# Side-chain edits in a minibinder against a RidA family protein

Target, a RidA family protein: MERKPILDAKTIGPYSPAQKVGNFLFVSGQIGLNPTTGVLENKDIETETKQTLVNLLAILNSAGYDSGDVISTTVYLKDIGDFAAMNAVYASFFQQGNYPTRATVQVAALPKDARVEISAIAYRQHKR

Starting binder, 63 residues: EEEISFEDFLRILREFARQNGLSNGSARRFLLQLLEAAESLDDVDEDDLEFLRNAYEAFAAAA

Structure prediction before any mutation:
Amino acid sequence: MERKPILDAKTIGPYSPAQKVGNFLFVSGQIGLNPTTGVLENKDIETETKQTLVNLLAILNSAGYDSGDVISTTVYLKDIGDFAAMNAVYASFFQQGNYPTRATVQVAALPKDARVEISAIAYRQHKR
Amino acid sequence: EEEISFEDFLRILREFARQNGLSNGSARRFLLQLLEAAESLDDVDEDDLEFLRNAYEAFAAAA
Repeated sequence: MERKPILDAKTIGPYSPAQKVGNFLFVSGQIGLNPTTGVLENKDIETETKQTLVNLLAILNSAGYDSGDVISTTVYLKDIGDFAAMNAVYASFFQQGNYPTRATVQVAALPKDARVEISAIAYRQHKR
Repeated sequence: EEEISFEDFLRILREFARQNGLSNGSARRFLLQLLEAAESLDDVDEDDLEFLRNAYEAFAAAA
């Protein structure tokens, strides 16, 4: 079941926008908001990154994709000094040898004073 | 039913890039990385690759 033949992505998944365009899924940047409490899981960068990736995976799954379909991510860090800790958690969400391409950039600020934001593009050719 | 116009694909991709704070060089780098990732897939539709190639070129023209 395709959302649309042309364009006009709609929110898919329980709480964050994603756009499915043909075989591509464009997932808008996620931050580590706990969907049950509405609070950012910001005890430390590891916990915040884990929640961010869990939120991303939930959107992927709701659209019929999984982490193996992700071909590209962009990781935004408020402090590039958090890279190693973020990366350790990030690596656990993807399989070695099948990692998406990734850009990591430091930014001045993120929504709700988050420390990490991750967006993704997934691709899955629908075959019969 | 499986036809997606390039204009619509590009419009959606531009909006995605904008939502992620990508402009000028960073948008081109983003598109290049995406194209390289798609080209490495064993099971990618060639029409989808062509859309990405054309989008990469179009992003530079819009900057």

The site was a largely hydrophobic β-sheet face of the target, including Val21, Phe24, Phe26, Ile71, Tyr76, Ile121 and Tyr123, bordered by loops carrying Asn23 and Gln125. The binder covered it with three helices and adjoining loops.

All structures and changes in binding were predicted by computation, and none was checked experimentally. Each variant was compared with the parent, the best design up to that point. Edited positions always belong to the binder.

## 1. Position 20

Leucine in place of Asn20, in helix 1, was predicted to strengthen binding, and the variant became the parent. Leucine gave up asparagine's hydrogen bond to target Ser119, kept the backbone hydrogen bond and packing with Tyr76, and also reached Thr74. Nonpolar contact here was apparently worth more than the lost polar bond.

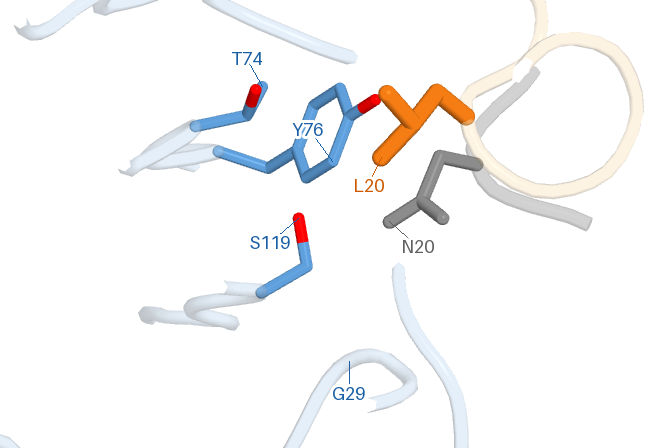
Leucine (orange, new) in place of Asn20 (gray, old), with target Thr74, Tyr76 and Ser119 (blue). Dashes in these pictures mark polar contacts in a single prediction; some don't hold up in repeat predictions, and the text doesn't count them.

## 2. Positions 4, 16 and 38

Valine in place of Ile4, histidine in place of Phe16 and leucine in place of Ala38 left predicted affinity about level, so the parent stayed. Val4 still met target Val21, while His16 kept target Phe26 and Ile121 but lost Val27. Leu38, in helix 2, reached target Phe24 and Tyr123, which alanine had not. Gains and losses may have cancelled.

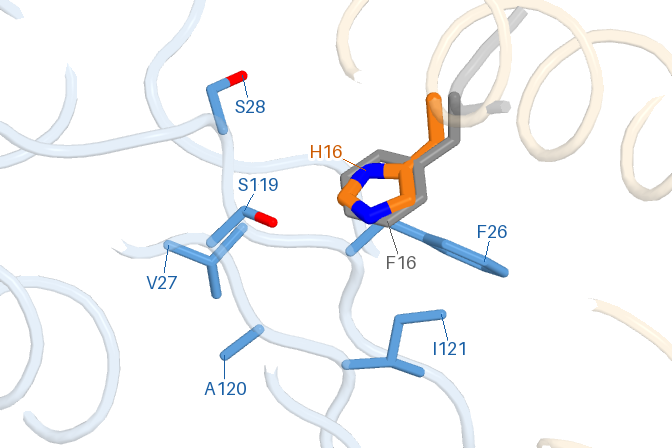
Histidine in place of Phe16, with target Phe26, Val27 and Ile121.

## 3. Positions 4, 41, 43 and 44

This variant put lysine in place of Ile4, valine in place of Leu41, proline in place of Asp43 and phenylalanine in place of Val44. It scored below the parent and was dropped. Among these loop residues, Lys4 lost target Val21, Val41 lost Tyr123 and only grazed Ile71, and Pro43 could not keep aspartate's hydrogen bonds to Gln125. Phe44 added contact with target Phe24, apparently too little to compensate.

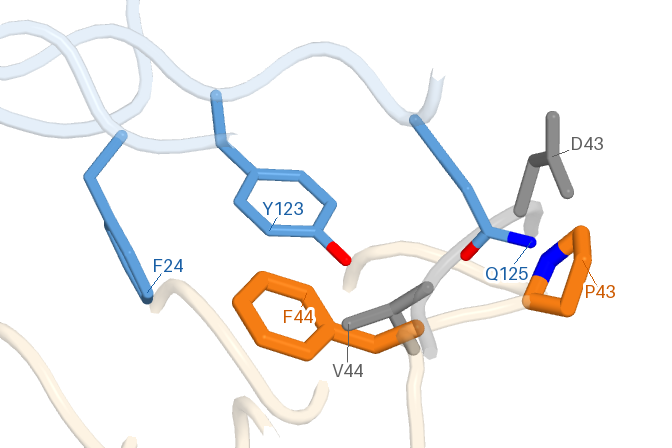
Phenylalanine in place of Val44 and proline in place of Asp43, with target Phe24, Tyr123 and Gln125.

## 4. Positions 37, 44 and 45

With valine in place of Ala37, glutamate in place of Val44 and methionine in place of Asp45, predicted affinity was far lower, and the variant was discarded. It could not be placed reliably on the target. In the parent, Ala37 lay against target Ile71, Val44 against Tyr123, and Asp45 formed a salt bridge with Arg128. Crowding, charge at a nonpolar contact or loss of that bridge could each have contributed.

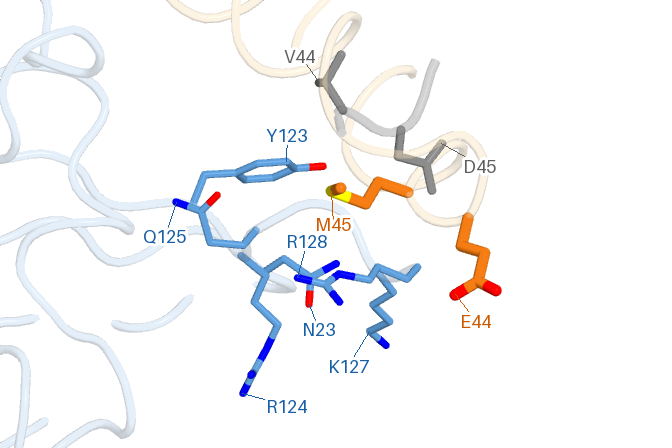
Methionine in place of Asp45 and glutamate in place of Val44, with target Tyr123, Gln125 and Arg128.

## 5. Positions 8, 12, 16 and 40

Glutamate in place of Asp8, valine in place of Ile12, histidine in place of Phe16 and arginine in place of Ser40 were together expected to help, and all were carried forward. Val12, in helix 1, kept target Gln19 and Val21 and added Phe26, while His16 again lost Val27. Positions 8 and 40 had no lasting target contact before or after. Smaller side chains may have let helix 1 settle better, but no edit was isolated.

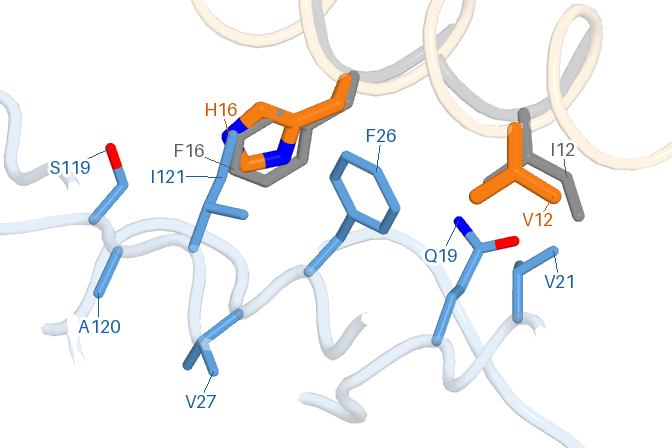
Histidine in place of Phe16 and valine in place of Ile12, with target Gln19, Val21, Phe26 and Ile121.

## 6. Positions 9, 41 and 45

The predicted effect of methionine in place of Phe9, aspartate in place of Leu41 and arginine in place of Asp45 was strongly negative, and the parent was retained. Met9 kept phenylalanine's partners, and Arg45 preserved the backbone hydrogen bond to target Tyr123. Asp41, however, lost leucine's contact with target Tyr123 and scarcely reached Ile71. A short, charged side chain plausibly suited this hydrophobic patch poorly.

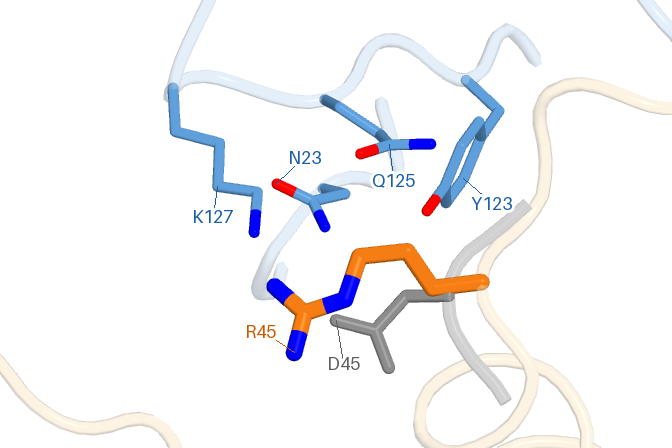
Arginine in place of Asp45, with target Tyr123 and Gln125.

## 7. Positions 16, 20 and 45

Tyrosine in place of His16, phenylalanine in place of Leu20 and asparagine in place of Asp45 were predicted to weaken binding and were not kept. Tyr16 gained hydrogen bonds to target Ser119 and the Ala120 backbone, and Asn45 behaved like aspartate. Phe20 lost target Tyr76 and only brushed Thr74, suggesting that the ring fitted less well than leucine and that the new bonds could not make up for it.

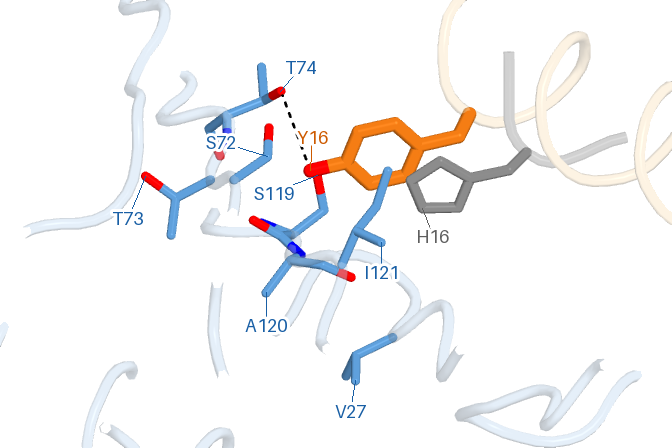
Tyrosine in place of His16, with target Ser119, Ala120 and Ile121.

## 8. Positions 13, 19 and 48

Phenylalanine in place of Leu13, serine in place of Gln19 and leucine in place of Asp48 were expected to hurt, leaving the parent unchanged. Phe13 still met target Phe26, but the shorter Ser19 lost the hydrogen bond to target Ser28. Leu48, in helix 3, kept its nonpolar contacts but lacked aspartate's hydrogen bonds to target Asn23 and Tyr123. The binder shifted and shed further contacts, suggesting that these polar links had helped position it.

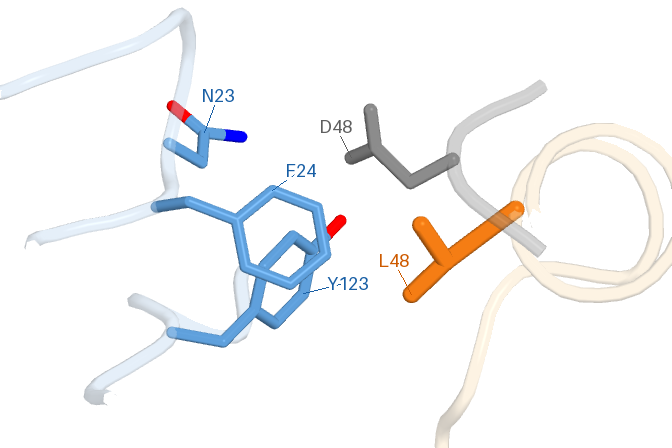
Leucine in place of Asp48, with target Asn23, Phe24 and Tyr123.

## 9. Positions 12, 15, 43 and 48

A variant with isoleucine in place of Val12, glutamine in place of Glu15, alanine in place of Asp43 and histidine in place of Asp48 scored far below the parent and was set aside. Its binding mode was too uncertain to interpret. Ile12 had been accommodated earlier, and the binder's Glu15 and Asp43 made only marginal or backbone contacts, so losing Asp48's hydrogen bonds was a plausible cause.

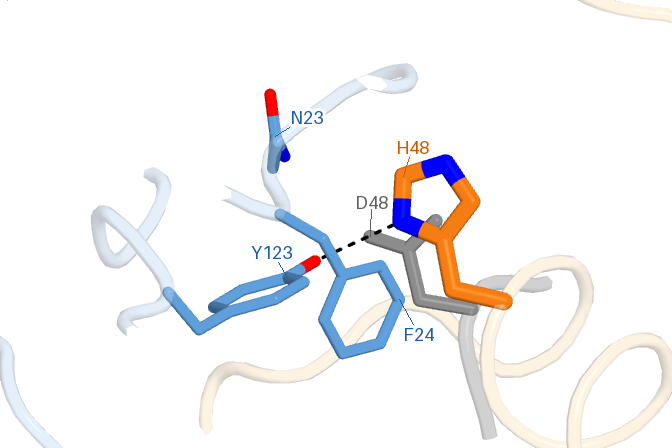
Histidine in place of Asp48, with target Asn23, Phe24 and Tyr123.

## 10. Positions 30, 33 and 38

Predicted affinity was higher with leucine in place of Phe30, arginine in place of Gln33 and leucine in place of Ala38, and this variant became the parent. Along helix 2, Leu30 kept target Ile121, Arg33 rested against Thr101, which glutamine had only skimmed, and Leu38 reached Phe24 and Tyr123. The binder shifted, its Ala37 meeting target Ile71 as Leu41 left it. Leu38 had also appeared in the neutral variant 2, so any benefit may depend on the accompanying edits.

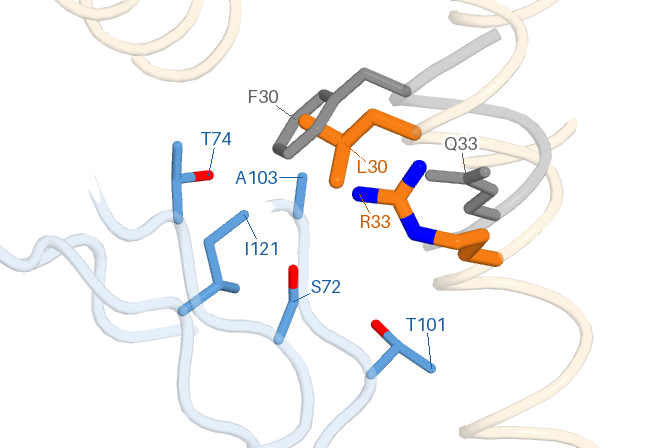
Leucine in place of Phe30 and arginine in place of Gln33, with target Thr101 and Ile121.

## 11. Positions 2, 28 and 45

Serine in place of Glu2, methionine in place of Arg28 and proline in place of Asp45 had a positive predicted effect and were adopted. Positions 2 and 28 stayed clear of the target. Pro45 traded backbone hydrogen bonds to target Tyr123 and Gln125 for packing against Gln125, which gained a backbone hydrogen bond from binder Asp42. Proline may have stiffened the loop, but the contacts did not clearly explain the gain.

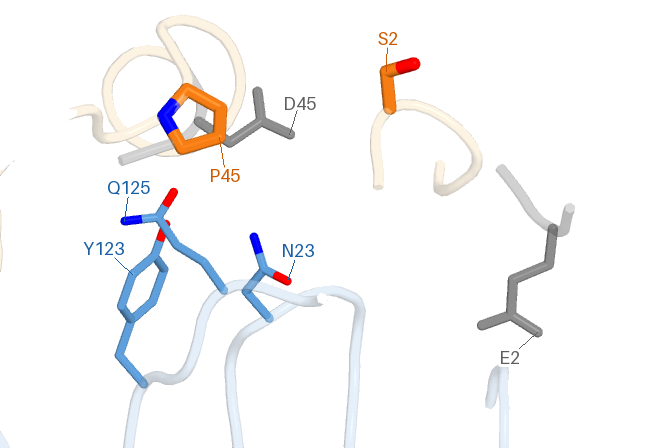
Proline in place of Asp45 and serine in place of Glu2, with target Asn23, Tyr123 and Gln125.

## 12. Positions 3, 8 and 9

Aspartate in place of Glu3, glutamine in place of Glu8 and methionine in place of Phe9 lowered predicted affinity and were rejected. Position 3 remained off the interface, and Gln8 lost only a faint contact with target Val21. Met9 kept target Val21 and Phe24 but lost Phe26, suggesting that a broad ring covered this patch better than a flexible chain.

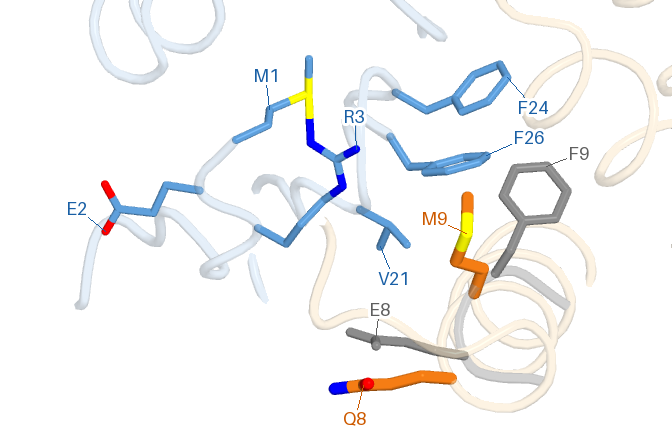
Methionine in place of Phe9 and glutamine in place of Glu8, with target Val21, Phe24 and Phe26.

## 13. Positions 8, 34 and 48

Glutamine in place of Glu8, serine in place of Leu34 and tryptophan in place of Asp48 were predicted to weaken binding greatly, so the parent stood. No dependable complex emerged. Serine would leave little to cover target Ile71 and Ile121, and tryptophan would bring bulk where aspartate had bonded to target Asn23 and Tyr123. Either could have been responsible.

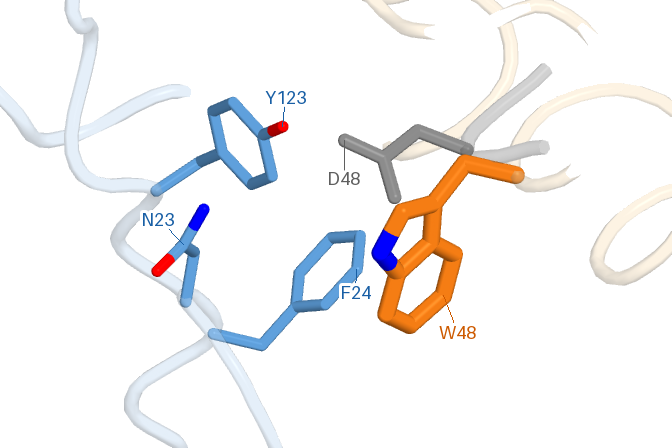
Tryptophan in place of Asp48, with target Asn23, Phe24 and Tyr123.

## 14. Positions 4, 37, 42 and 48

Serine in place of Ile4, asparagine in place of Ala37, isoleucine in place of Asp42 and leucine in place of Asp48 were expected to hurt severely and were not retained. The binder's placement was unresolved. The edits put polar groups at former nonpolar contacts with target Val21 and Ile71, and nonpolar groups at residues that had hydrogen-bonded to target Gln125, Asn23 and Tyr123. Their contributions could not be separated.

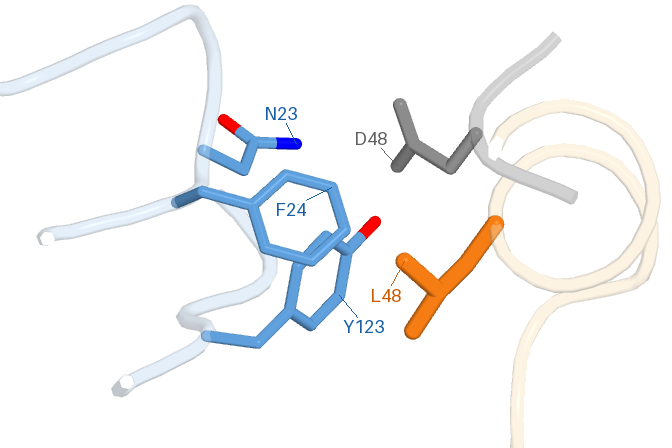
Leucine in place of Asp48, with target Asn23, Phe24 and Tyr123.

## 15. Position 34

Tyrosine in place of Leu34 scored far below the parent and was dropped. Leucine had bridged target Ile71 and Ile121, whereas tyrosine met Ser72 and Ile121. Binder Leu38 picked up target Ile71, but binder Leu30 lost Ile121. This lone edit implicated position 34 directly, probably because the larger, hydroxyl-bearing ring disturbed the seating of helix 2.

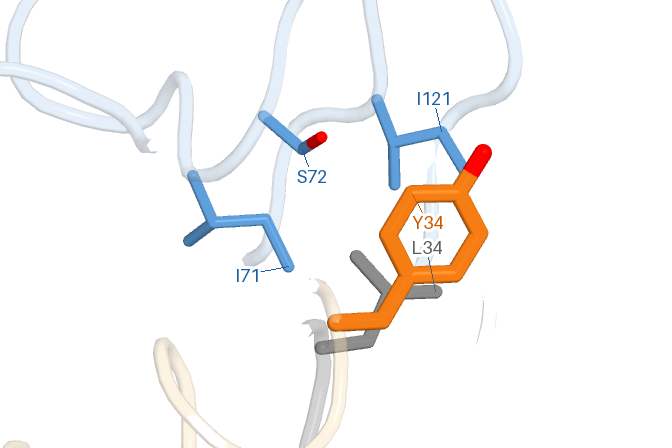
Tyrosine in place of Leu34, with target Ile71, Ser72 and Ile121.

## 16. Positions 8, 38 and 48

With aspartate in place of Glu8, isoleucine in place of Leu38 and serine in place of Asp48, predicted affinity was much lower, and the parent was kept. Asp8 remained peripheral, and Ile38 added target Ile71. Ser48 still hydrogen-bonded to target Tyr123 but lost Asn23 and Phe24, suggesting that a hydroxyl could not substitute for the carboxylate. β-Branched isoleucine may also have suited helix 2 less well.

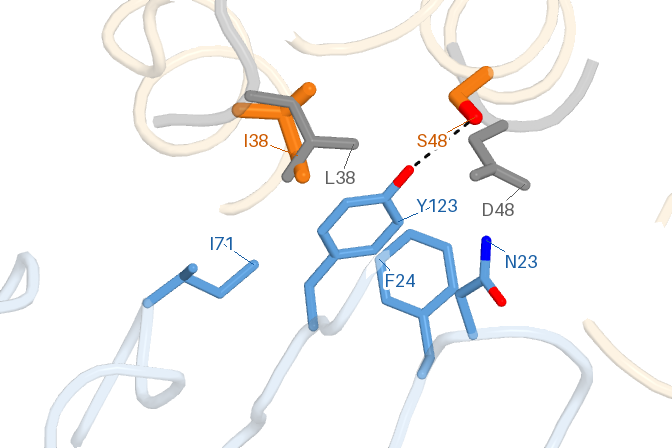
Serine in place of Asp48 and isoleucine in place of Leu38, with target Asn23, Phe24, Ile71 and Tyr123.

## Final design and what the target favored

The best design was variant 11, combining the edits of variants 1, 5, 10 and 11. Its predicted affinity was far higher than that of the starting binder, and its interface was modelled with confidence.

Final binder: ESEISFEEFLRVLREHARQLGLSNGSAMRLLLRLLEALERLDDVPEDDLEFLRNAYEAFAAAA

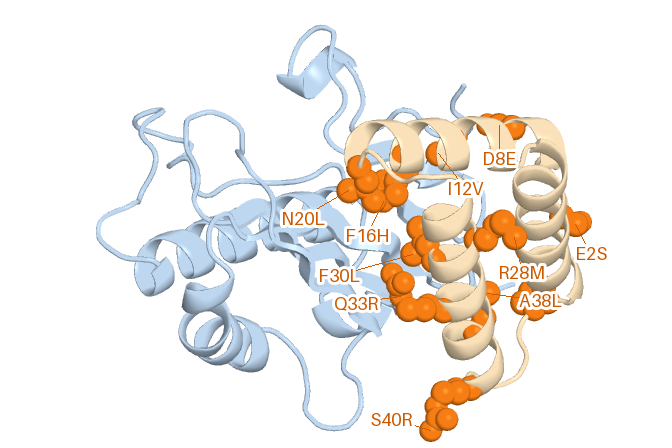
The final complex, with the target pale blue, the binder pale orange and side chains that differ from the start as orange spheres.

The predictions favored closely fitted nonpolar side chains across the sheet. The clearest cases, each tested by a lone edit, were binder Leu20 against target Thr74 and Tyr76, and binder Leu34 between target Ile71 and Ile121. Binder Ile4, Phe9, Val12, Leu13 and His16 covered the patch around target Val21 and Phe26. Binder Leu30 and a small Ala37 met target Ile121 and Ile71, respectively, while Leu38, Leu41 and Leu52 covered target Phe24 and Tyr123.

At the rim, the predictions favored keeping binder Asp48 bonded to target Asn23 and Tyr123. Every variant replacing it scored lower, although each carried other edits. The best design also paired binder Gln19 with target Ser28, binder Arg33 with target Thr101, and binder Asp42 and Pro45 with target Gln125.

The predictions argued against tyrosine at binder position 34 and, less directly, against phenylalanine at 20, methionine at 9, and polar or charged residues at 4, 34, 37, 41 and 44. Added bulk or new hydrogen bonds did not ensure a predicted gain when existing contacts were lost.